The target was a DUF892 family protein from Oceanospirillales, possibly a single domain of it. Its binding site was a mostly helical surface, with hydrophobic side chains set among charged ones and a few loops.

Target sequence: MNNQIFERFCDPSTMIEAEQELVSMGEQAVPILESFFNGNAKNKFGIPYRKLGLPMTCALETARRIGSLSKPLEIYFREELKSGNHTAAMALCSLKSIEEESTVALAESLSGDLFLASESAVTLIKHSKVDHSAVLKKLTESEPAAKIFNRIKKWNSGV

Starting design, a 65-residue minibinder: MPEPMTQKSREDFEYNAAKYKGDPEMQKVIKSVLNDPEYKKGRIDWDKFKAEFLEIRLKQRRKAR

This is the structural model for those sequences.
Amino acid sequence: MNNQIFERFCDPSTMIEAEQELVSMGEQAVPILESFFNGNAKNKFGIPYRKLGLPMTCALETARRIGSLSKPLEIYFREELKSGNHTAAMALCSLKSIEEESTVALAESLSGDLFLASESAVTLIKHSKVDHSAVLKKLTESEPAAKIFNRIKKWNSGV
Amino acid sequence: MPEPMTQKSREDFEYNAAKYKGDPEMQKVIKSVLNDPEYKKGRIDWDKFKAEFLEIRLKQRRKAR
Repeated sequence: MNNQIFERFCDPSTMIEAEQELVSMGEQAVPILESFFNGNAKNKFGIPYRKLGLPMTCALETARRIGSLSKPLEIYFREELKSGNHTAAMALCSLKSIEEESTVALAESLSGDLFLASESAVTLIKHSKVDHSAVLKKLTESEPAAKIFNRIKKWNSGV
Repeated sequence: MPEPMTQKSREDFEYNAAKYKGDPEMQKVIKSVLNDPEYKKGRIDWDKFKAEFLEIRLKQRRKAR
């Protein structure tokens, strides 16, 4: 398996090139990334690479750049989004469509930190989910969520 | 308000510094953090960094459309 690539995700000097190598593989990278996300790929200490911060960011960014072909990985993007990872919102943004559960998770993330909330808002708008009941409920419940969502809506419409 | 860097905030900063190495606008924000005296003390104004970084990213995304 491609553990050498995941080891390069651990090093800032090699991690961007390693991302590019997987991106250039396109759809063939999807089963490789699945071994990362499902926890099967482990470092020499037996620690799954998915438990490490830089490698997780690299894997999600790789999936984002692969784009809609990374659809089979959506469940993993949704779970990382729920743990607060804004790069997971960007990966969901790259898909042609998202599952209902992902829409709900994005709506819940609107009250997160600035990066998480803004990327979740961009993603919801991209997927035409602005009127979804979970989104509307979240905007009613949370003034910070409403603020960032309206800021991103203005950004989107001011094109 | 500068705050002590955690392992997570350090990793997030390092990732962005590497990813945007060739981006002059992002490099201005990254260098402002590196040159801030608080950085030598292991501190970063994370809210300020994220706000400035987001502004640039949204501007660039609009241009890319």

Every structure and binding outcome here was computed from a model of the interface, and none was measured.

At the start, the binder's first helix laid Tyr15 against the target's Met15, Ile16 and Cys58, among others. Its fourth helix ran from the target's Phe115 to Trp155. Each round mutated the running best, so mutated positions always belong to the binder.

Round 1 put phenylalanine in place of Leu58, and predicted affinity slipped. Leucine had touched the target's Ile152 and Trp155. The ring also reached Ser118 and Val122, but the backbone hydrogen bond to Trp155 vanished, and binder Leu54 left Ser118. The extra bulk may have fitted poorly in this version of the binder.

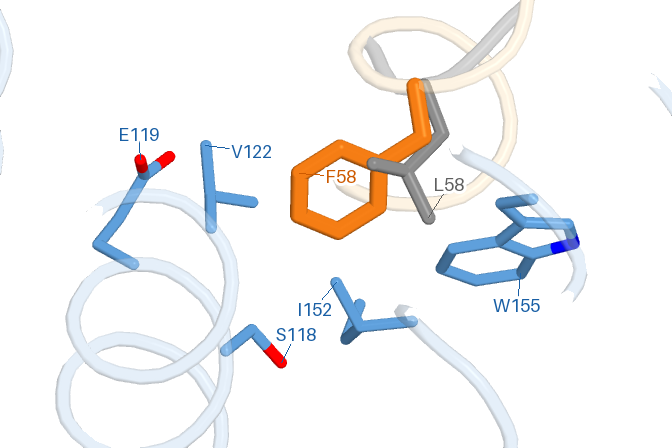
Phenylalanine in place of Leu58 near the target's Ser118, Val122, Ile152 and Trp155, with the old side chain gray, the new one orange and target residues blue. Throughout, dashed lines are the polar contacts of just the one model drawn; only those that persist from model to model count as bonds in the text.

Round 2 put leucine in place of Pro4, arginine in place of Lys8 and glutamate in place of Leu34. Modelled binding was essentially unaltered. Positions 4 and 34 stayed off the interface. Arg8 gained hydrogen bonds to the target's Gly53 backbone and Thr57, without net benefit, and the starting design stayed.

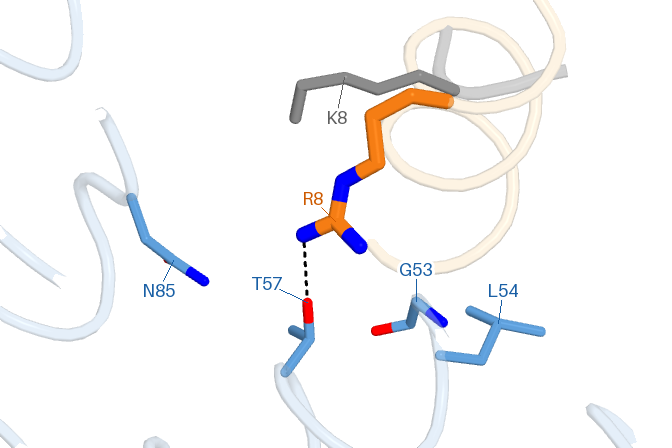
Arginine in place of Lys8, with the target's Gly53, Leu54, Thr57 and Asn85.

In round 3, the variant with aspartate in place of Glu11 was predicted to bind about the same as the running best. Both acids rested on the target's Leu54, so length seemed to matter little. It was not kept.

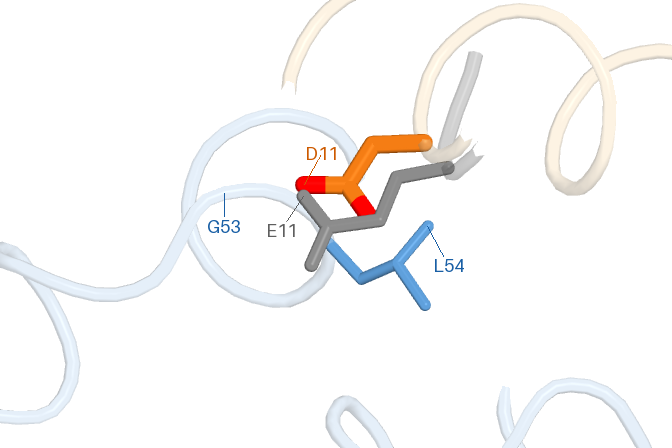
Aspartate in place of Glu11, with the target's Gly53 and Leu54.

Glutamine in place of Lys50, in round 4, was a predicted improvement. Lysine had only leaned on the target's Phe115. Glutamine lay against Asp113, Leu114 and Phe115 and hydrogen-bonded to the backbone of the latter two, as a neutral amide is well suited to do. Binder Trp46 and Phe49 also settled onto Phe115. This became the running best.

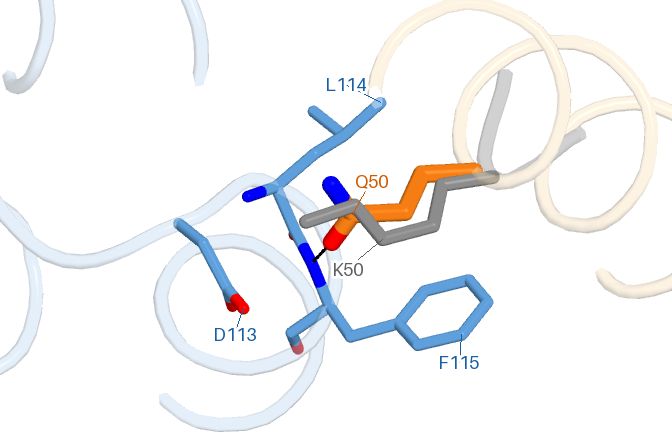
Glutamine in place of Lys50, with the target's Asp113, Leu114 and Phe115.

Round 5 put proline in place of Glu11, methionine in place of Leu58 and serine in place of Arg65. Computed affinity fell steeply. Methionine lost the target's Ile152, and serine lost the backbone hydrogen bond to Asn156. Proline kept its contacts but may have strained the helix. Any of these could have contributed.

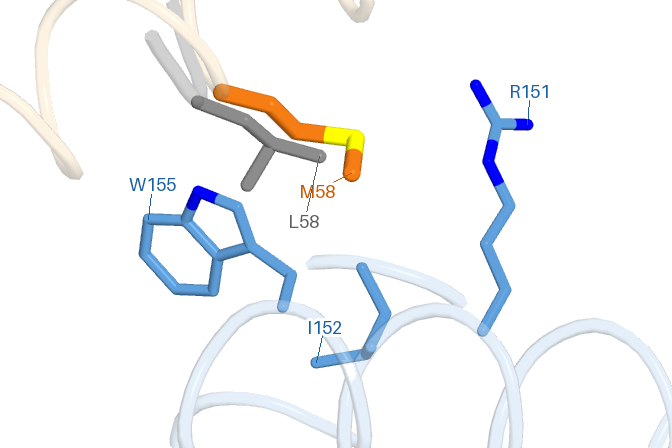
Methionine in place of Leu58, with the target's Arg151, Ile152 and Trp155.

Round 6 brought glutamine in place of Glu11, aspartate in place of Phe53 and alanine in place of Leu58. Predicted binding was greatly reduced. Gln11 left the target's Leu54, Ala58 fell short of Ile152, and Asp53 set a charge against Phe115 where a ring had been. Poorer hydrophobic packing was a plausible cause.

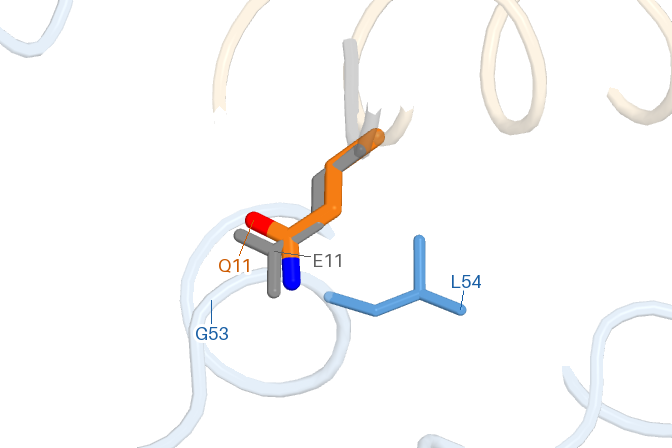
Glutamine in place of Glu11, with the target's Gly53 and Leu54.

In round 7, the variant with phenylalanine in place of Tyr15 bound more weakly than the running best in the model. Tyrosine's hydroxyl had hydrogen-bonded to the target's Glu19. Without it the binder shifted, the ring lost steady contact, and binder Lys19 lost its salt bridge to the target's Glu61. The hydroxyl apparently helped position the whole helix.

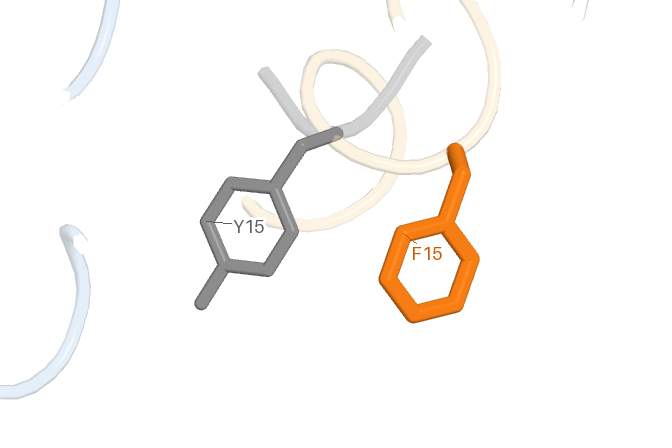
Phenylalanine in place of Tyr15, with the old binder overlaid on the new pose and no target residue near enough to draw.

Round 8 combined phenylalanine in place of Tyr15, isoleucine in place of Lys19 and isoleucine in place of Gln50, a large predicted setback. No reliable binding arrangement emerged. The new side chains could not have supplied the earlier polar links to the target's Glu19, Glu61 and Leu114–Phe115 backbone.

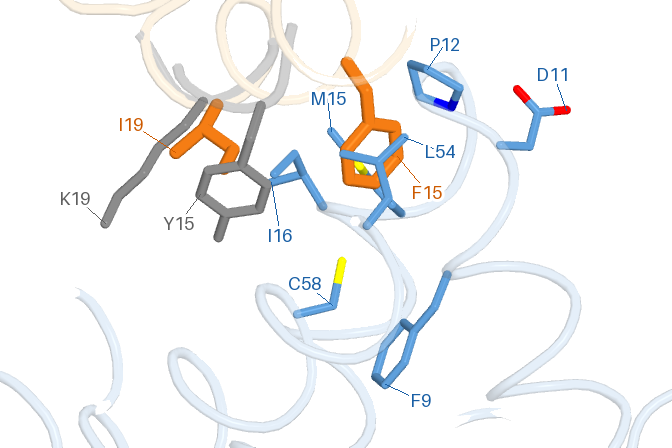
Phenylalanine in place of Tyr15 and isoleucine in place of Lys19, overlaid on the earlier pose near the target's Met15, Ile16, Leu54 and Cys58.

Round 9 put proline in place of Gln50, lysine in place of Arg62 and tryptophan in place of Arg65. Expected affinity dropped sharply. Proline, a helix breaker, gave up glutamine's hydrogen bonds and only grazed the target. Lys62 bonded to the backbone of the target's Trp155 and Asn156, and Trp65 found Cys93, Val122 and Lys126, but these gains evidently did not compensate.

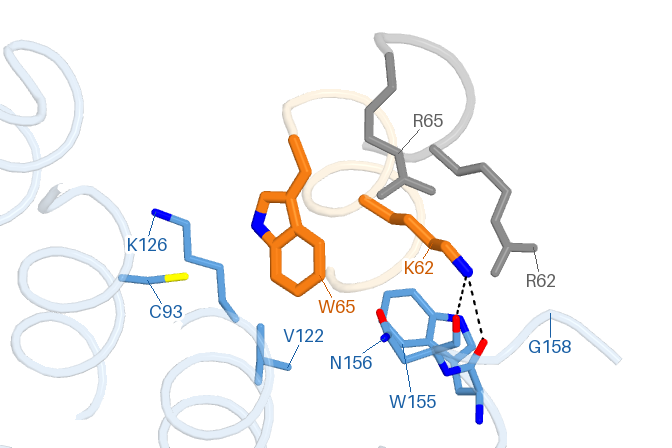
Tryptophan in place of Arg65 and lysine in place of Arg62, with the old binder overlaid on the new pose, near the target's Cys93, Val122, Trp155 and Asn156.

Round 10 brought aspartate in place of Glu11, threonine in place of Asp12 and phenylalanine in place of Leu58. Modelled binding was enhanced, and all three were carried forward. Asp11 touched only the target's Gly53. Asp12 had merely brushed His86, whereas the uncharged threonine nestled against His86 and Phe115. Phe58 reached Ser118 and Val122 as in round 1, but now kept the backbone hydrogen bond to Trp155. Threonine was never tried alone, and Gln50 was now present, so the credit could not be divided.

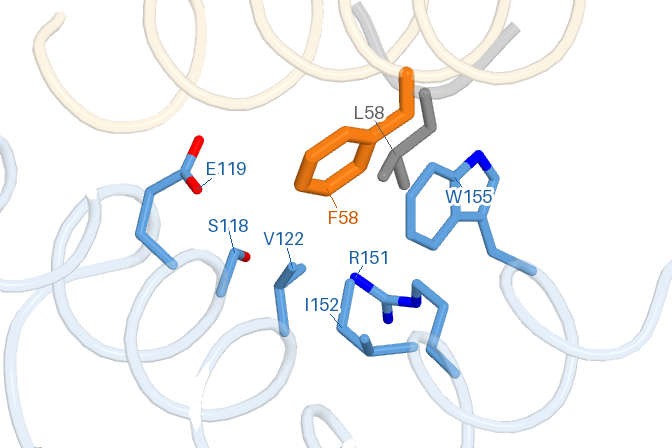
Phenylalanine in place of Leu58, with the target's Ser118, Val122, Ile152 and Trp155.

In round 11, the variant with serine in place of Arg62 was predicted to bind more weakly than the running best. Arginine had only skimmed the target's Trp155, Gly158 and Val159, while serine gained a hydrogen bond to Trp155. The contacts did not explain the loss.

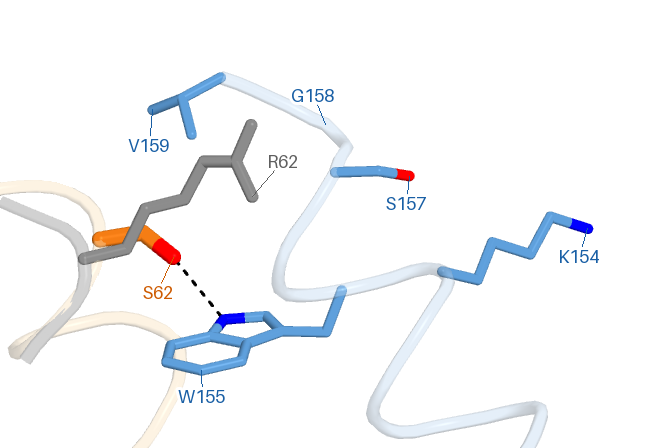
Serine in place of Arg62, with the target's Trp155, Gly158 and Val159.

Round 12 combined tryptophan in place of Asp11, arginine in place of Lys19 and threonine in place of Phe49, a major computed setback. Trp11 still touched the target's Gly53, and Arg19 kept the Glu61 salt bridge. Thr49, however, lost Phe115, and binder Trp46 and Gln50 let go of Asp113, suggesting that this cluster had loosened.

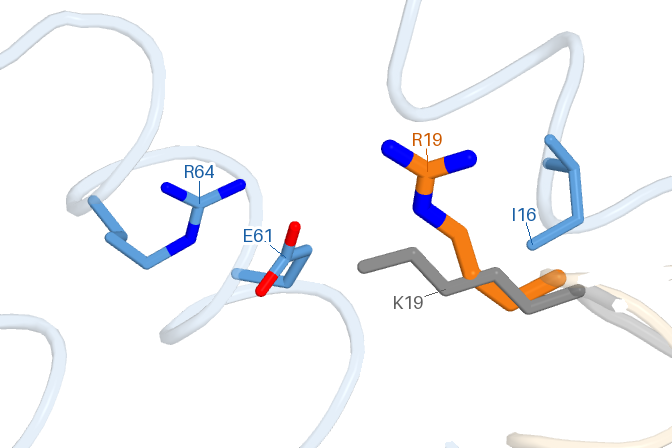
Arginine in place of Lys19, with the target's Ile16, Glu61 and Arg64.

Where round 13 put serine in place of Ala18, predicted affinity was roughly preserved. Alanine had scarcely met the target, and serine added a hydrogen bond to the backbone of its Pro12. Such a bond may only repay the cost of displacing water. Alanine stayed.

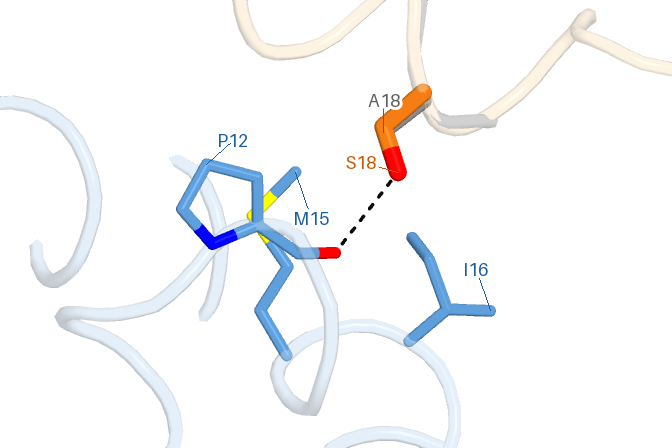
Serine in place of Ala18, with the target's Pro12, Met15 and Ile16.

Round 14 brought alanine in place of Phe49, valine in place of Ala51 and glutamate in place of Arg65. Computed binding was much reduced. Val51 gained the target's Trp155, but Ala49 lost Phe115 and Glu65 lost the hydrogen bonds to Asn156, probably weakening the hold at two separate places.

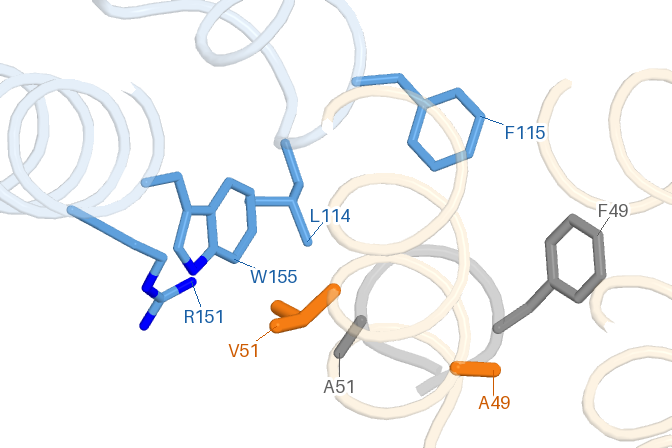
Valine in place of Ala51 and alanine in place of Phe49, with the target's Leu114, Phe115 and Trp155.

Round 15 put histidine in place of Phe49, glutamate in place of Gln50 and leucine in place of Phe58. The variant was predicted to bind far more weakly than the running best. His49 lost the target's Phe115, and Leu58 gave up Ser118 and Val122. Glu50, unable to donate side-chain hydrogen bonds, left the backbone for a salt bridge with Arg151.

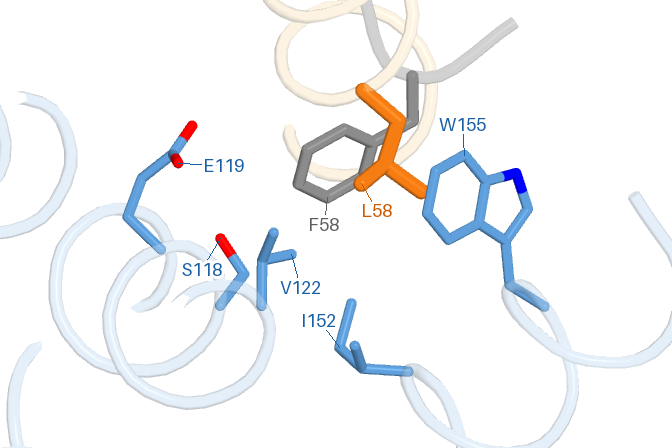
Leucine in place of Phe58, with the target's Ser118, Val122, Ile152 and Trp155.

Round 16 combined aspartate in place of Glu14, arginine in place of Gln50 and glutamine in place of Arg62, a large modelled setback. Positions 14 and 62 remained marginal contacts. Arg50 traded its backbone hydrogen bonds for a salt bridge with the target's Asp113, while binder Lys8 and Trp46 lost their links to that acid. Arginine may have displaced them.

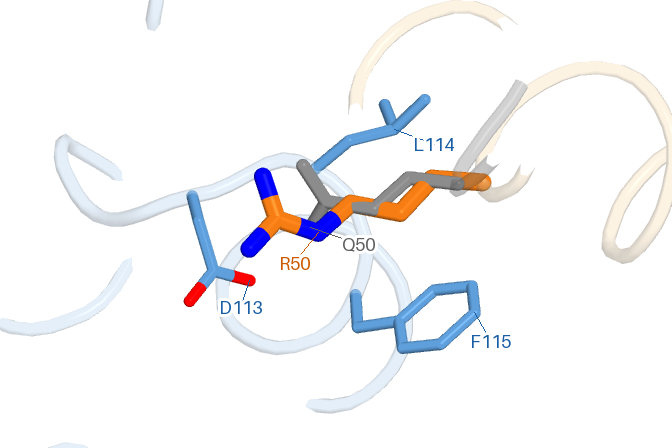
Arginine in place of Gln50, with the target's Asp113, Leu114 and Phe115.

Where round 17 put leucine in place of Phe49, expected affinity slipped. Leucine made no lasting contact with the target's Phe115, and binder Phe58 lost its backbone hydrogen bond to Trp155. Hydrophobicity alone seemed insufficient at position 49.

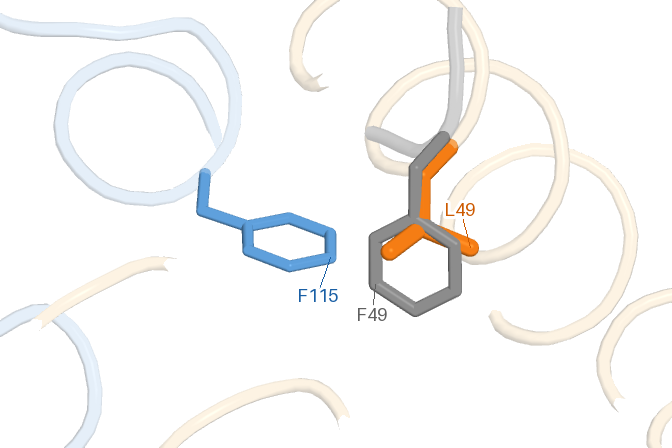
Leucine in place of Phe49, with the target's Phe115.

Following round 18's tryptophan in place of Phe49, predicted binding was reduced. The larger ring still lay on the target's Phe115, so lost contact was no explanation. Together with the leucine result, this suggested a preference for phenylalanine's particular size and shape.

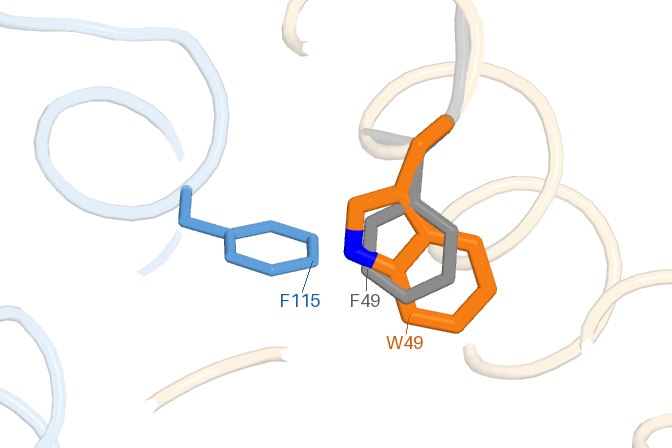
Tryptophan in place of Phe49, with the target's Phe115.

Round 19 put arginine in place of Tyr15, tryptophan in place of Phe49 and leucine in place of Arg65. Predicted binding was far weaker than for the running best, and the model could not place the variant with confidence. Positions 15 and 49 had each proved sensitive alone, and leucine's side chain could not hydrogen-bond to the target's Asn156.

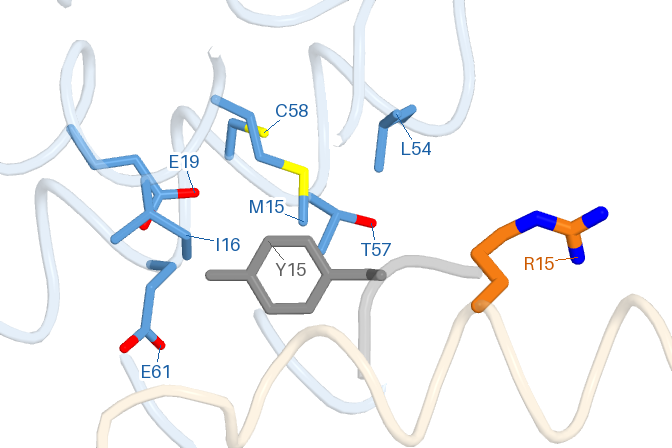
Arginine in place of Tyr15, with the target's Met15, Ile16, Glu19 and Glu61.

The best design overall came from round 10 and carried Asp11, Thr12, Gln50 and Phe58. It was predicted to bind far better than the start, with a confidently modelled interface.

Final design: MPEPMTQKSRDTFEYNAAKYKGDPEMQKVIKSVLNDPEYKKGRIDWDKFQAEFLEIRFKQRRKAR

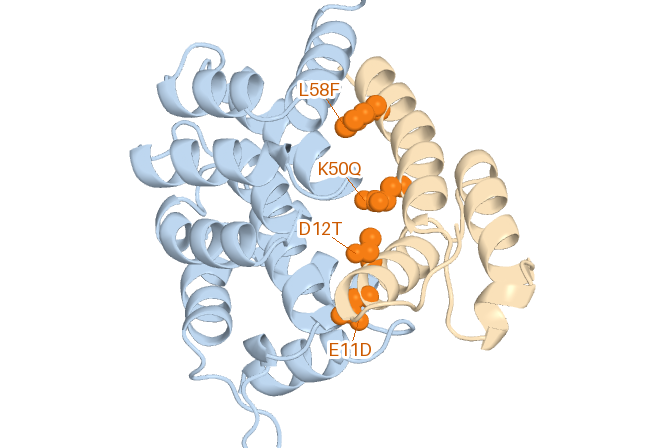
The whole final complex, with the target pale blue, the binder pale orange and side chains that differ from the start as orange spheres.

The predictions favored a binder that surrounded the target's Phe115 with Trp46, Phe49, Phe53 and Leu54, and offered the neighboring backbone a neutral amide at position 50. They favored tyrosine at 15, its ring packed and its hydroxyl on the target's Glu19. Support was less direct for a small uncharged residue at 12, and for phenylalanine at 58 between the target's Val122 and Trp155, which fared well only alongside other changes. Binder Lys8, Lys19, Arg61 and Arg65 supplied polar links to the target's Asp113, Glu61, Glu119 and Asn156, respectively.

The predictions argued against removing the Tyr15 hydroxyl, replacing Phe49 or shortening Arg62 to serine. Combinations that replaced Gln50 or Arg65, or put proline in a helix, also fared badly, and an added hydrogen bond or salt bridge was no guarantee of better predicted binding.